Researcher: The target is the Imm21 family immunity protein from Psychrobacter.
Target sequence: MTWSQPIGEIFVIEDQKYLNKWLGTEGSQFDEADSDYDKSCEITEYIDKISVNNRPILILGDEPMQMIIKECENEHYLIRWSYASVDFYVEDHIQNIALSNQLENQIQPSVEVLFQSNDIVVHNASITGSSDMNTFKIKLNKPNVIVTTYKYEPDEETLMICHRFSCK
Starting binder sequence: DLSPEEVEKMTPEELRAYLKSSKKSVDYKAELIEYLLDNAYRNPENFEKAKVVLKFMPPEEQEYYLELIEEAMSQ

Folding the sequences together gives this model.
Amino acid sequence: MTWSQPIGEIFVIEDQKYLNKWLGTEGSQFDEADSDYDKSCEITEYIDKISVNNRPILILGDEPMQMIIKECENEHYLIRWSYASVDFYVEDHIQNIALSNQLENQIQPSVEVLFQSNDIVVHNASITGSSDMNTFKIKLNKPNVIVTTYKYEPDEETLMICHRFSCK
Amino acid sequence: DLSPEEVEKMTPEELRAYLKSSKKSVDYKAELIEYLLDNAYRNPENFEKAKVVLKFMPPEEQEYYLELIEEAMSQ
Repeated sequence: MTWSQPIGEIFVIEDQKYLNKWLGTEGSQFDEADSDYDKSCEITEYIDKISVNNRPILILGDEPMQMIIKECENEHYLIRWSYASVDFYVEDHIQNIALSNQLENQIQPSVEVLFQSNDIVVHNASITGSSDMNTFKIKLNKPNVIVTTYKYEPDEETLMICHRFSCK
Repeated sequence: DLSPEEVEKMTPEELRAYLKSSKKSVDYKAELIEYLLDNAYRNPENFEKAKVVLKFMPPEEQEYYLELIEEAMSQ
């Protein structure tokens, strides 16, 4: 699996069955926003939850970062690049990334989400969901998820922002 | 954002701290690398500073700028 493309994207995480309702820059599911994309741009935390018609949606906020999805011991990790050497390979670090999910490394409060099913998708906020481009599928064990957000800093020259999806 | 000239006056350690202090655009970081390499003839420490900036580039950009740095060092 490779890093997400293109650079500078806001990512949206929601139940796959509602992907086609995402309007990107072309329309809005939200009365108070000009577009779904504009609504997503309001999020300044690394991750936060918004809702439309009682459906939860997670937005990866803050600055745009390239992202990669990995599994470790039946949990999903969304790993976002901040800085590292060219020889940093997530595959070599995934066990240590998982172990780094400690309270002392958390950089924002956990977010709890109850999705409608176990089939969720990560997709680009600026593009309509019906285009079905640049989507990443995640099969959860259970629809109730606690997302912890933490730093992975193995040395002074490496920083990843990690989102651990724990089913409960 | 500091000018490339101001960045050139920093040590590598100072530059790393500067880049950690706030996120910079990819275009700005590319400008820094190019300036540092263009002036490495008078300040060889600029090769190390360019490598510091490189670590803050997105992974898809790093291969290209690494090649630029390596070519400049071989001349």

Modeller: Every verdict here rests on how well the interface scores in a predicted structure, so structures and outcomes alike are computed, not measured.

Researcher: Start with p.Lys20Tyr. Lys20 sits in the binder's helix 2, where it packs against target Tyr83 and its side chain hydrogen-bonds to the backbone of target Glu156. Is this variant worth making if I want tighter binding?

Modeller: No, it is predicted to bind much worse, so Lys20 stays. The model finds no placement of the tyrosine variant that can be trusted, which leaves no new contacts to read. A likely factor is charge: lysine's positive charge suits the acidic stretch at target Glu156 and Glu157, and tyrosine has none to offer.

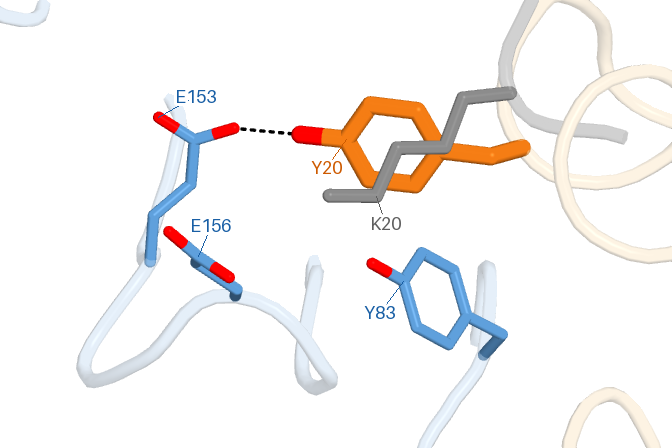
Close-up of p.Lys20Tyr, with the old side chain in gray, the new one in orange and target residues Tyr83, Glu153 and Glu156 in blue. Only one of the repeated predictions is pictured each time, with dashes for its possible hydrogen bonds; only those that persist from model to model count as bonds in the text.

Researcher: Next, p.Pro59Leu. Pro59 lies in the loop before the binder's helix 5 and packs on target Trp3, Gln66 and Trp81. Beneficial, detrimental or neutral?

Modeller: Detrimental, by prediction. The best design so far is still the starting one. Again the predicted complex is too uncertain to show what Leu59 touches. Leucine is also hydrophobic, so greasiness alone doesn't seem to be enough; proline's rigidity may help hold the loop in shape.

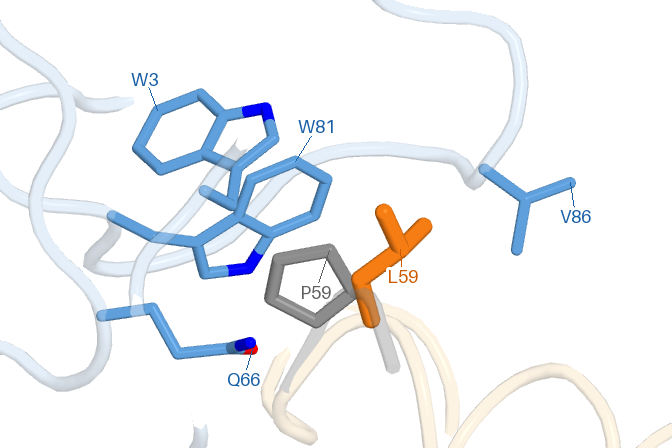
Close-up of p.Pro59Leu, with target residues Trp3, Gln66, Trp81 and Val86.

Researcher: One residue earlier in that loop is Pro58, which makes only marginal contact with target Gln66 and Trp81. Does p.Pro58Lys disrupt the binder's association with the target?

Modeller: Yes, association is predicted to weaken, and Pro58 is kept. No reliable pose emerges, so the contacts can't explain the loss. One possibility is that a long, charged side chain is a poor fit beside a hydrophobic residue such as Trp81.

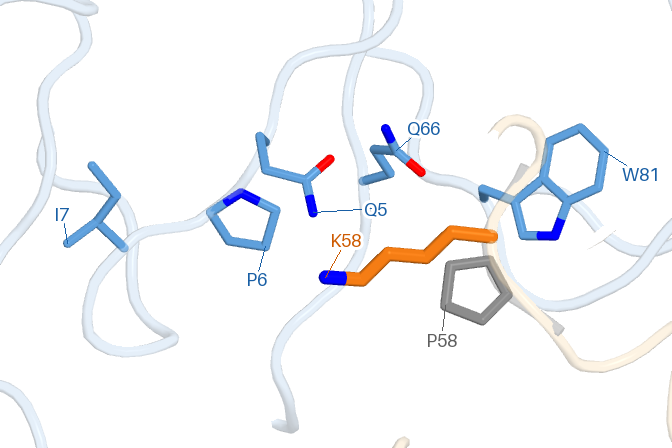
Close-up of p.Pro58Lys, with target residues Gln5, Pro6, Ile7, Gln66 and Trp81.

Researcher: Glu60, in the same loop, packs on target Gln66 and hydrogen-bonds to it through both its backbone and its side chain. Is p.Glu60Asn worth making for tighter binding?

Modeller: Likely yes. It is predicted to bind better and becomes the best design so far. Asn60 keeps all three kinds of contact with Gln66. Elsewhere, the binder's Leu54 now packs on target Val86, while Gln62 loses one of its two backbone hydrogen bonds, the one to Val86. The contacts at position 60 don't account for the gain; a shorter, uncharged side chain may simply suit neutral Gln66 better.

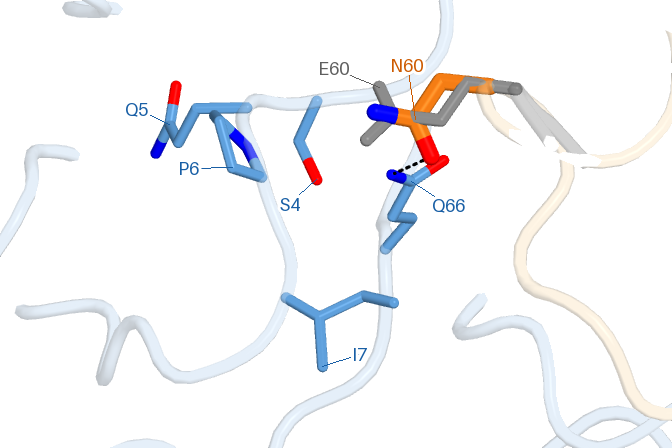
Close-up of p.Glu60Asn, with target residues Ser4, Gln5, Pro6, Ile7 and Gln66.

Researcher: With Asn60 in place, consider p.Arg16Phe. Arg16, in helix 2, forms a salt bridge with target Glu157. How would you label the substitution?

Modeller: Beneficial, by prediction, and it is carried forward. Phe16 gives up the salt bridge and packs on target Tyr83 and Glu157 instead. Lys20, one helical turn away, loses its hydrogen bond to the Glu156 backbone. The likely reason for the gain is aromatic packing against Tyr83, which seems to be worth more here than the lost charge pair.

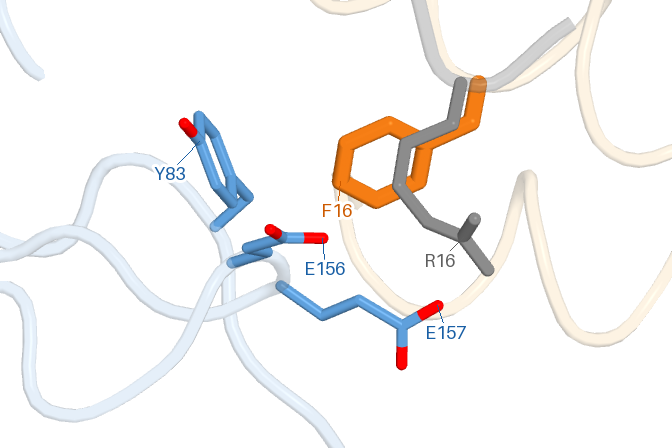
Close-up of p.Arg16Phe, with target residues Tyr83, Glu156 and Glu157.

Researcher: So Lys20 now only packs on target Tyr83. Does p.Lys20Met, which swaps the charged chain for a hydrophobic one of similar length, disrupt association?

Modeller: Yes, and the predicted loss is large, so Lys20 stays. Met20 still packs on Tyr83, and the binder's Lys55 even picks up packing on target Ser85, so the listed contacts don't explain the drop. What methionine and tyrosine both lack is lysine's positive charge, which may matter near the target's glutamates even without a defined bond.

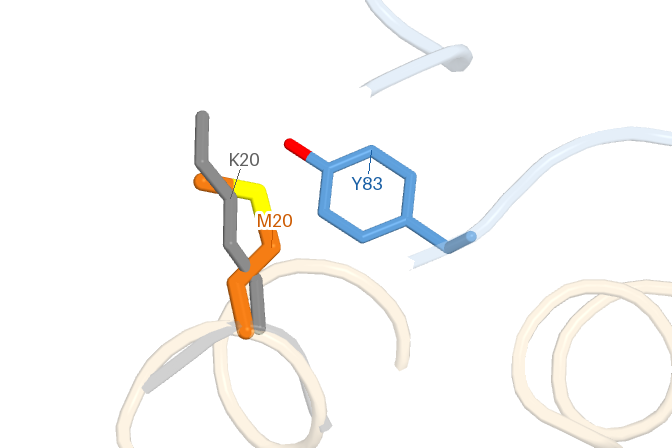
Close-up of p.Lys20Met, with target residue Tyr83.

Researcher: Back to the loop. Asn60 currently packs on target Gln66 and holds a backbone hydrogen bond to it. Is p.Asn60Thr worth making?

Modeller: Likely yes. Predicted binding improves, and Thr60 joins the best design so far. Threonine keeps the backbone bond, adds a side-chain hydrogen bond to Gln66 and reaches target Trp3 as well. Its neighbor Glu61 now packs on target Ile7. Threonine carries both a hydroxyl and a methyl group, which plausibly lets it serve polar Gln66 and aromatic Trp3 together.

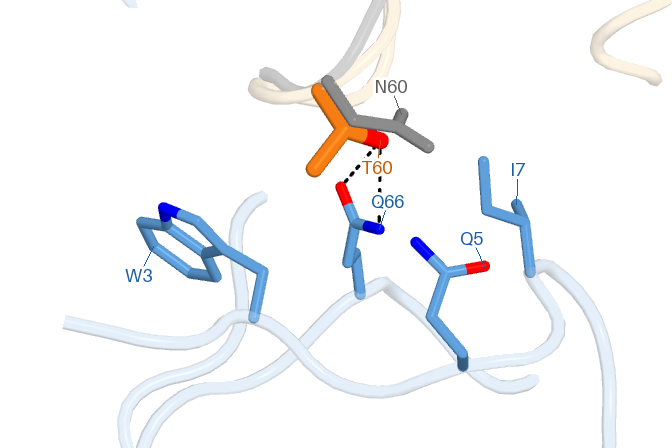
Close-up of p.Asn60Thr, with target residues Trp3, Gln5, Ile7 and Gln66.

Researcher: Gln62, at the start of helix 5, packs on target Trp81 and Val86, and its side chain hydrogen-bonds to the backbone of target Ala84. What label does p.Gln62Leu get?

Modeller: Neutral; predicted binding is about the same, and Gln62 is retained. Leu62 still packs on Trp81 and Val86 but can't make the hydrogen bond. Perhaps its extra hydrophobic character offsets that loss.

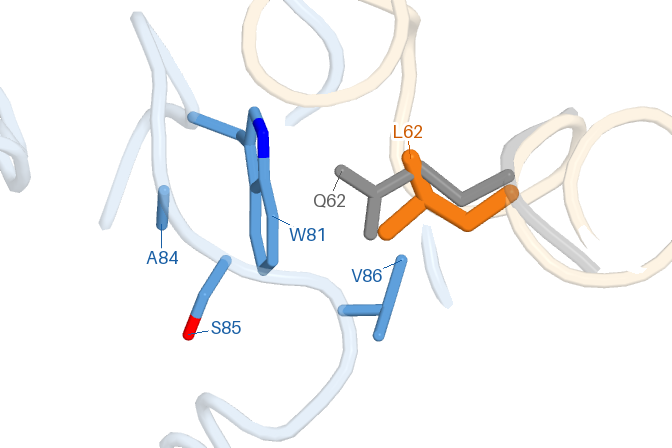
Close-up of p.Gln62Leu, with target residues Trp81, Ala84, Ser85 and Val86.

Researcher: Now two substitutions together: p.Lys55Leu and p.Gln62Asn. Lys55, in helix 4, pairs backbone to backbone with target Ala84, packs on it and forms a salt bridge with target Glu157. Gln62 has the contacts we just covered. Does the pair disrupt association?

Modeller: No, association is predicted to strengthen, and both substitutions are carried forward. Leu55 keeps the backbone pairing with Ala84 and packs on target Ser85 and Glu157. Asn62 packs only on Val86, and Phe16 no longer packs on Glu157. Leucine may gain from hydrophobic packing at the strand edge, but the two changes arrived together, so the credit can't be divided.

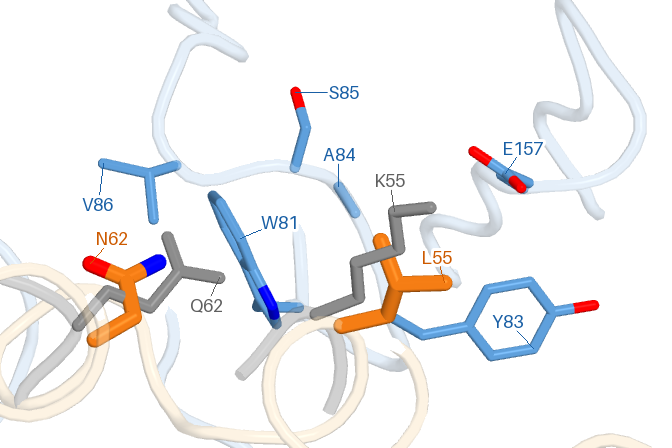
Close-up of p.Lys55Leu with p.Gln62Asn, with target residues Trp81, Tyr83, Ala84, Ser85, Val86 and Glu157.

Researcher: The surroundings have changed, so take p.Pro59Leu in this background. Pro59 still packs on target Trp3, Gln66 and Trp81. Is it worth making now?

Modeller: No, it is predicted to bind much worse, and Pro59 stays. This time the pose is readable. Leu59 packs on Trp3 and Trp81 and gains a backbone hydrogen bond to Gln66, but Thr60 loses its own backbone bond there, Met57 loses its backbone bond to Trp81, and Lys23 lets go of target Met65. That fits the idea that proline's rigidity keeps the loop in order.

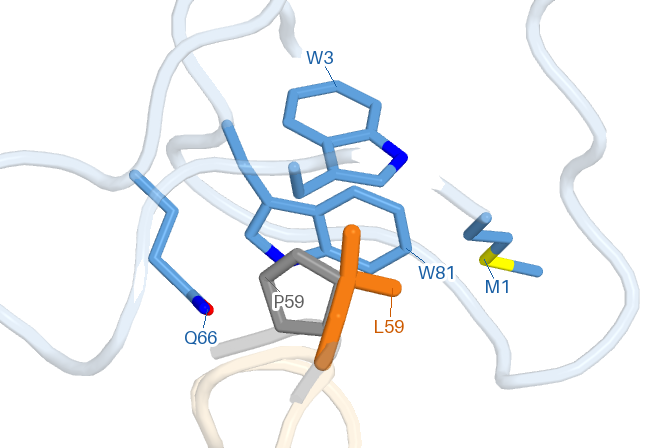
Close-up of p.Pro59Leu in the later background, with target residues Met1, Trp3, Gln66 and Trp81.

Researcher: Lys23 sits in the loop after helix 2 and packs on target Glu63, Pro64 and Met65. Beneficial, detrimental or neutral for p.Lys23Arg?

Modeller: Neutral, by prediction, so Lys23 remains. Arg23 keeps all three packing contacts and adds a salt bridge with Glu63. Since both residues are positively charged, the swap changes little in kind, and the extra salt bridge brings no predicted benefit.

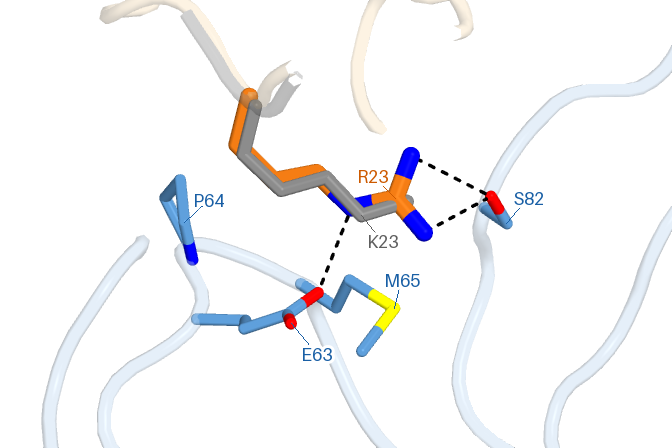
Close-up of p.Lys23Arg, with target residues Glu63, Pro64, Met65 and Ser82.

Researcher: Val26, in helix 3, is at the edge of the interface, with only a glancing contact to target Ile7. Does p.Val26Phe disrupt association?

Modeller: No, association is predicted to be essentially unaffected, and Val26 stays. Phe26 has the same slight contact with Ile7 despite its size. Nearby, Lys23 trades its packing on Met65 for a salt bridge with Glu63. A larger hydrophobic group probably can't help much where it finds so little to pack against.

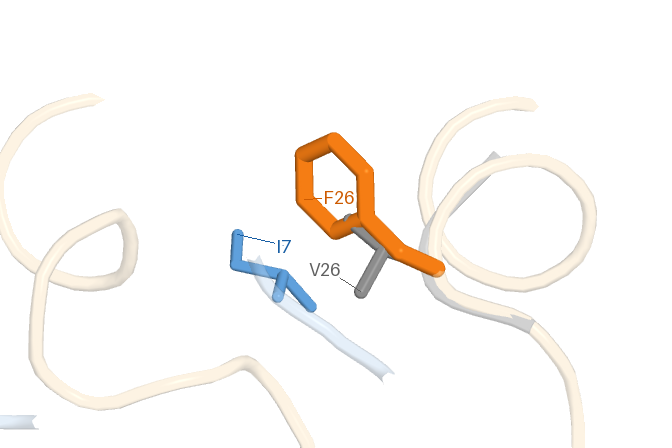
Close-up of p.Val26Phe, with target residue Ile7.

Researcher: Another pair, in helix 4: p.Leu55Ile with p.Phe56Met. Leu55 pairs with the Ala84 backbone and packs on target Ser85 and Glu157; Phe56 packs on target Tyr83. Worth making?

Modeller: Probably not; the pair is predicted to bind worse, and neither change is kept. Ile55 holds the backbone pairing but packs on Tyr83 and Glu157, leaving Ser85. Met56 still packs on Tyr83. Farther out, Lys23 loses Met65, and both Pro58 and Glu61 lose Ile7. From this variant alone, the blame can't be assigned to either substitution.

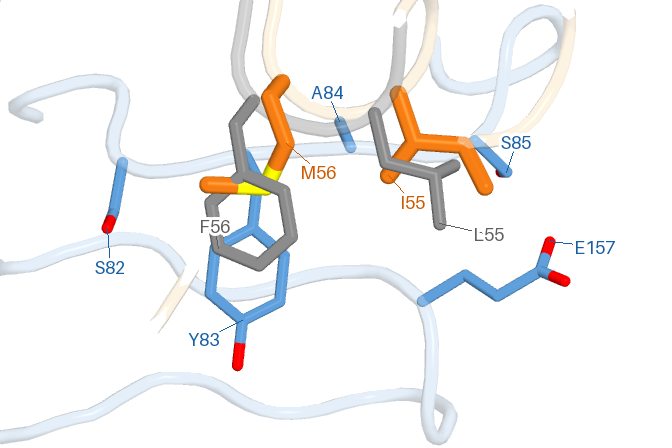
Close-up of p.Leu55Ile with p.Phe56Met, with target residues Ser82, Tyr83, Ala84, Ser85 and Glu157.

Researcher: Then take p.Leu55Ile alone, against the same Leu55 contacts. Which label?

Modeller: Detrimental, by prediction, so Leu55 stays. The isoleucine again keeps the Ala84 pairing and swaps Ser85 for Tyr83. Phe16 shifts from Tyr83 to Glu157, Lys23 loses Met65 and Asn62 loses Val86. Isoleucine is as hydrophobic as leucine but branches closer to the backbone, so shape is the likelier problem. This substitution is harmful by itself, though the effect of p.Phe56Met remains unknown.

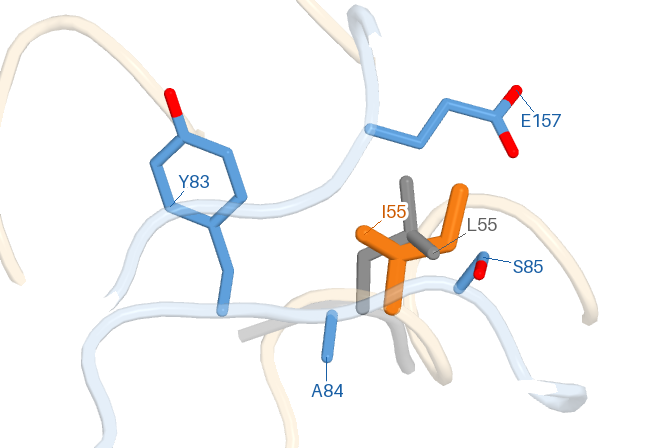
Close-up of p.Leu55Ile alone, with target residues Tyr83, Ala84, Ser85 and Glu157.

Researcher: And p.Leu55Val, smaller but branched at the same point? Does it disrupt association?

Modeller: Yes, association is predicted to weaken, and Leu55 is kept. Val55 shows the same pattern as isoleucine: the backbone pairing survives, Tyr83 replaces Ser85, and Phe16, Lys23 and Asn62 lose the same contacts. That agrees with branching near the backbone being unwelcome here.

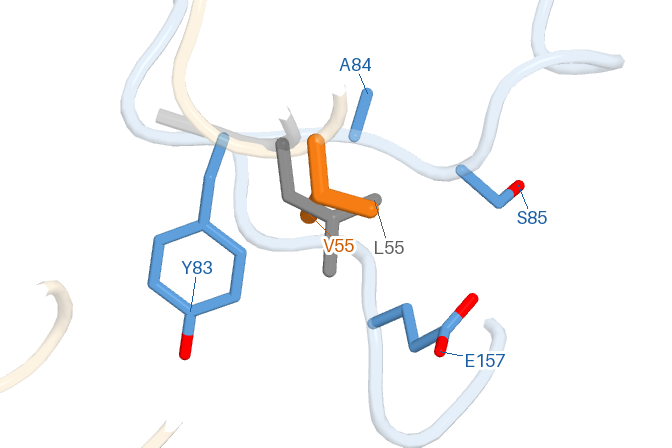
Close-up of p.Leu55Val, with target residues Tyr83, Ala84, Ser85 and Glu157.

Researcher: Consider p.Phe16Tyr. Phe16 packs on target Tyr83, and tyrosine would add only a hydroxyl. Is it worth making?

Modeller: No, it is predicted to bind worse, and Phe16 stays. Tyr16 hydrogen-bonds to the Glu156 backbone but no longer packs on Tyr83, and Lys23 loses Met65. The new polar contact apparently doesn't repay the lost aromatic packing.

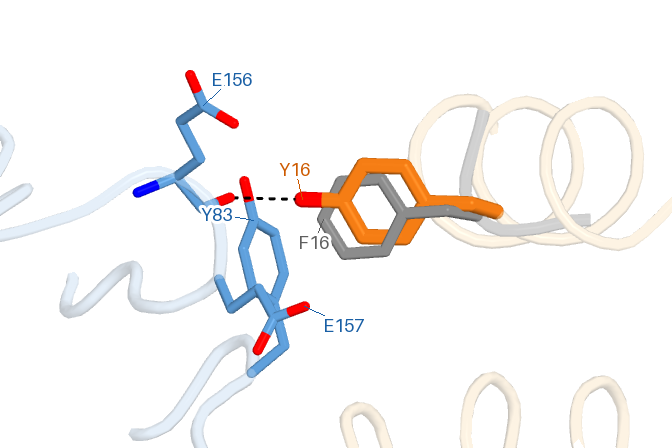
Close-up of p.Phe16Tyr, with target residues Tyr83, Glu156 and Glu157.

Researcher: Which design comes out on top overall?

Modeller: The one carrying p.Arg16Phe, p.Lys55Leu, p.Glu60Thr and p.Gln62Asn relative to the start. It is predicted to bind far better than the starting design, with a confidently modelled interface.
Final binder sequence: DLSPEEVEKMTPEELFAYLKSSKKSVDYKAELIEYLLDNAYRNPENFEKAKVVLLFMPPTENEYYLELIEEAMSQ

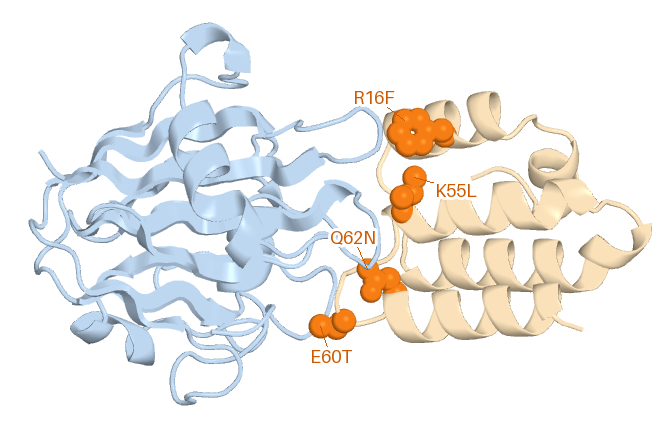
The whole final complex, target in pale blue and binder in pale orange, with the side chains that differ from the start as orange spheres.

Researcher: So what does this target want from a binder?

Modeller: The predictions favor an aromatic, hydroxyl-free side chain at 16 to pack on target Tyr83, with a lysine at 20 beside it; both uncharged replacements there cost a great deal. At 55 they favor leucine over isoleucine or valine, next to the backbone pairing with Ala84. Its advantage over lysine is less certain, because that change came with p.Gln62Asn.

In the loop, keep Pro59, since leucine fails in two backgrounds, and avoid lysine at 58. At 60, a small, uncharged polar residue that engages Gln66 is favored, threonine above asparagine and asparagine above glutamate. Position 62 tolerates glutamine or leucine equally, while asparagine has been seen only alongside Leu55. At 23, either positive residue serves, and enlarging Val26 gains nothing.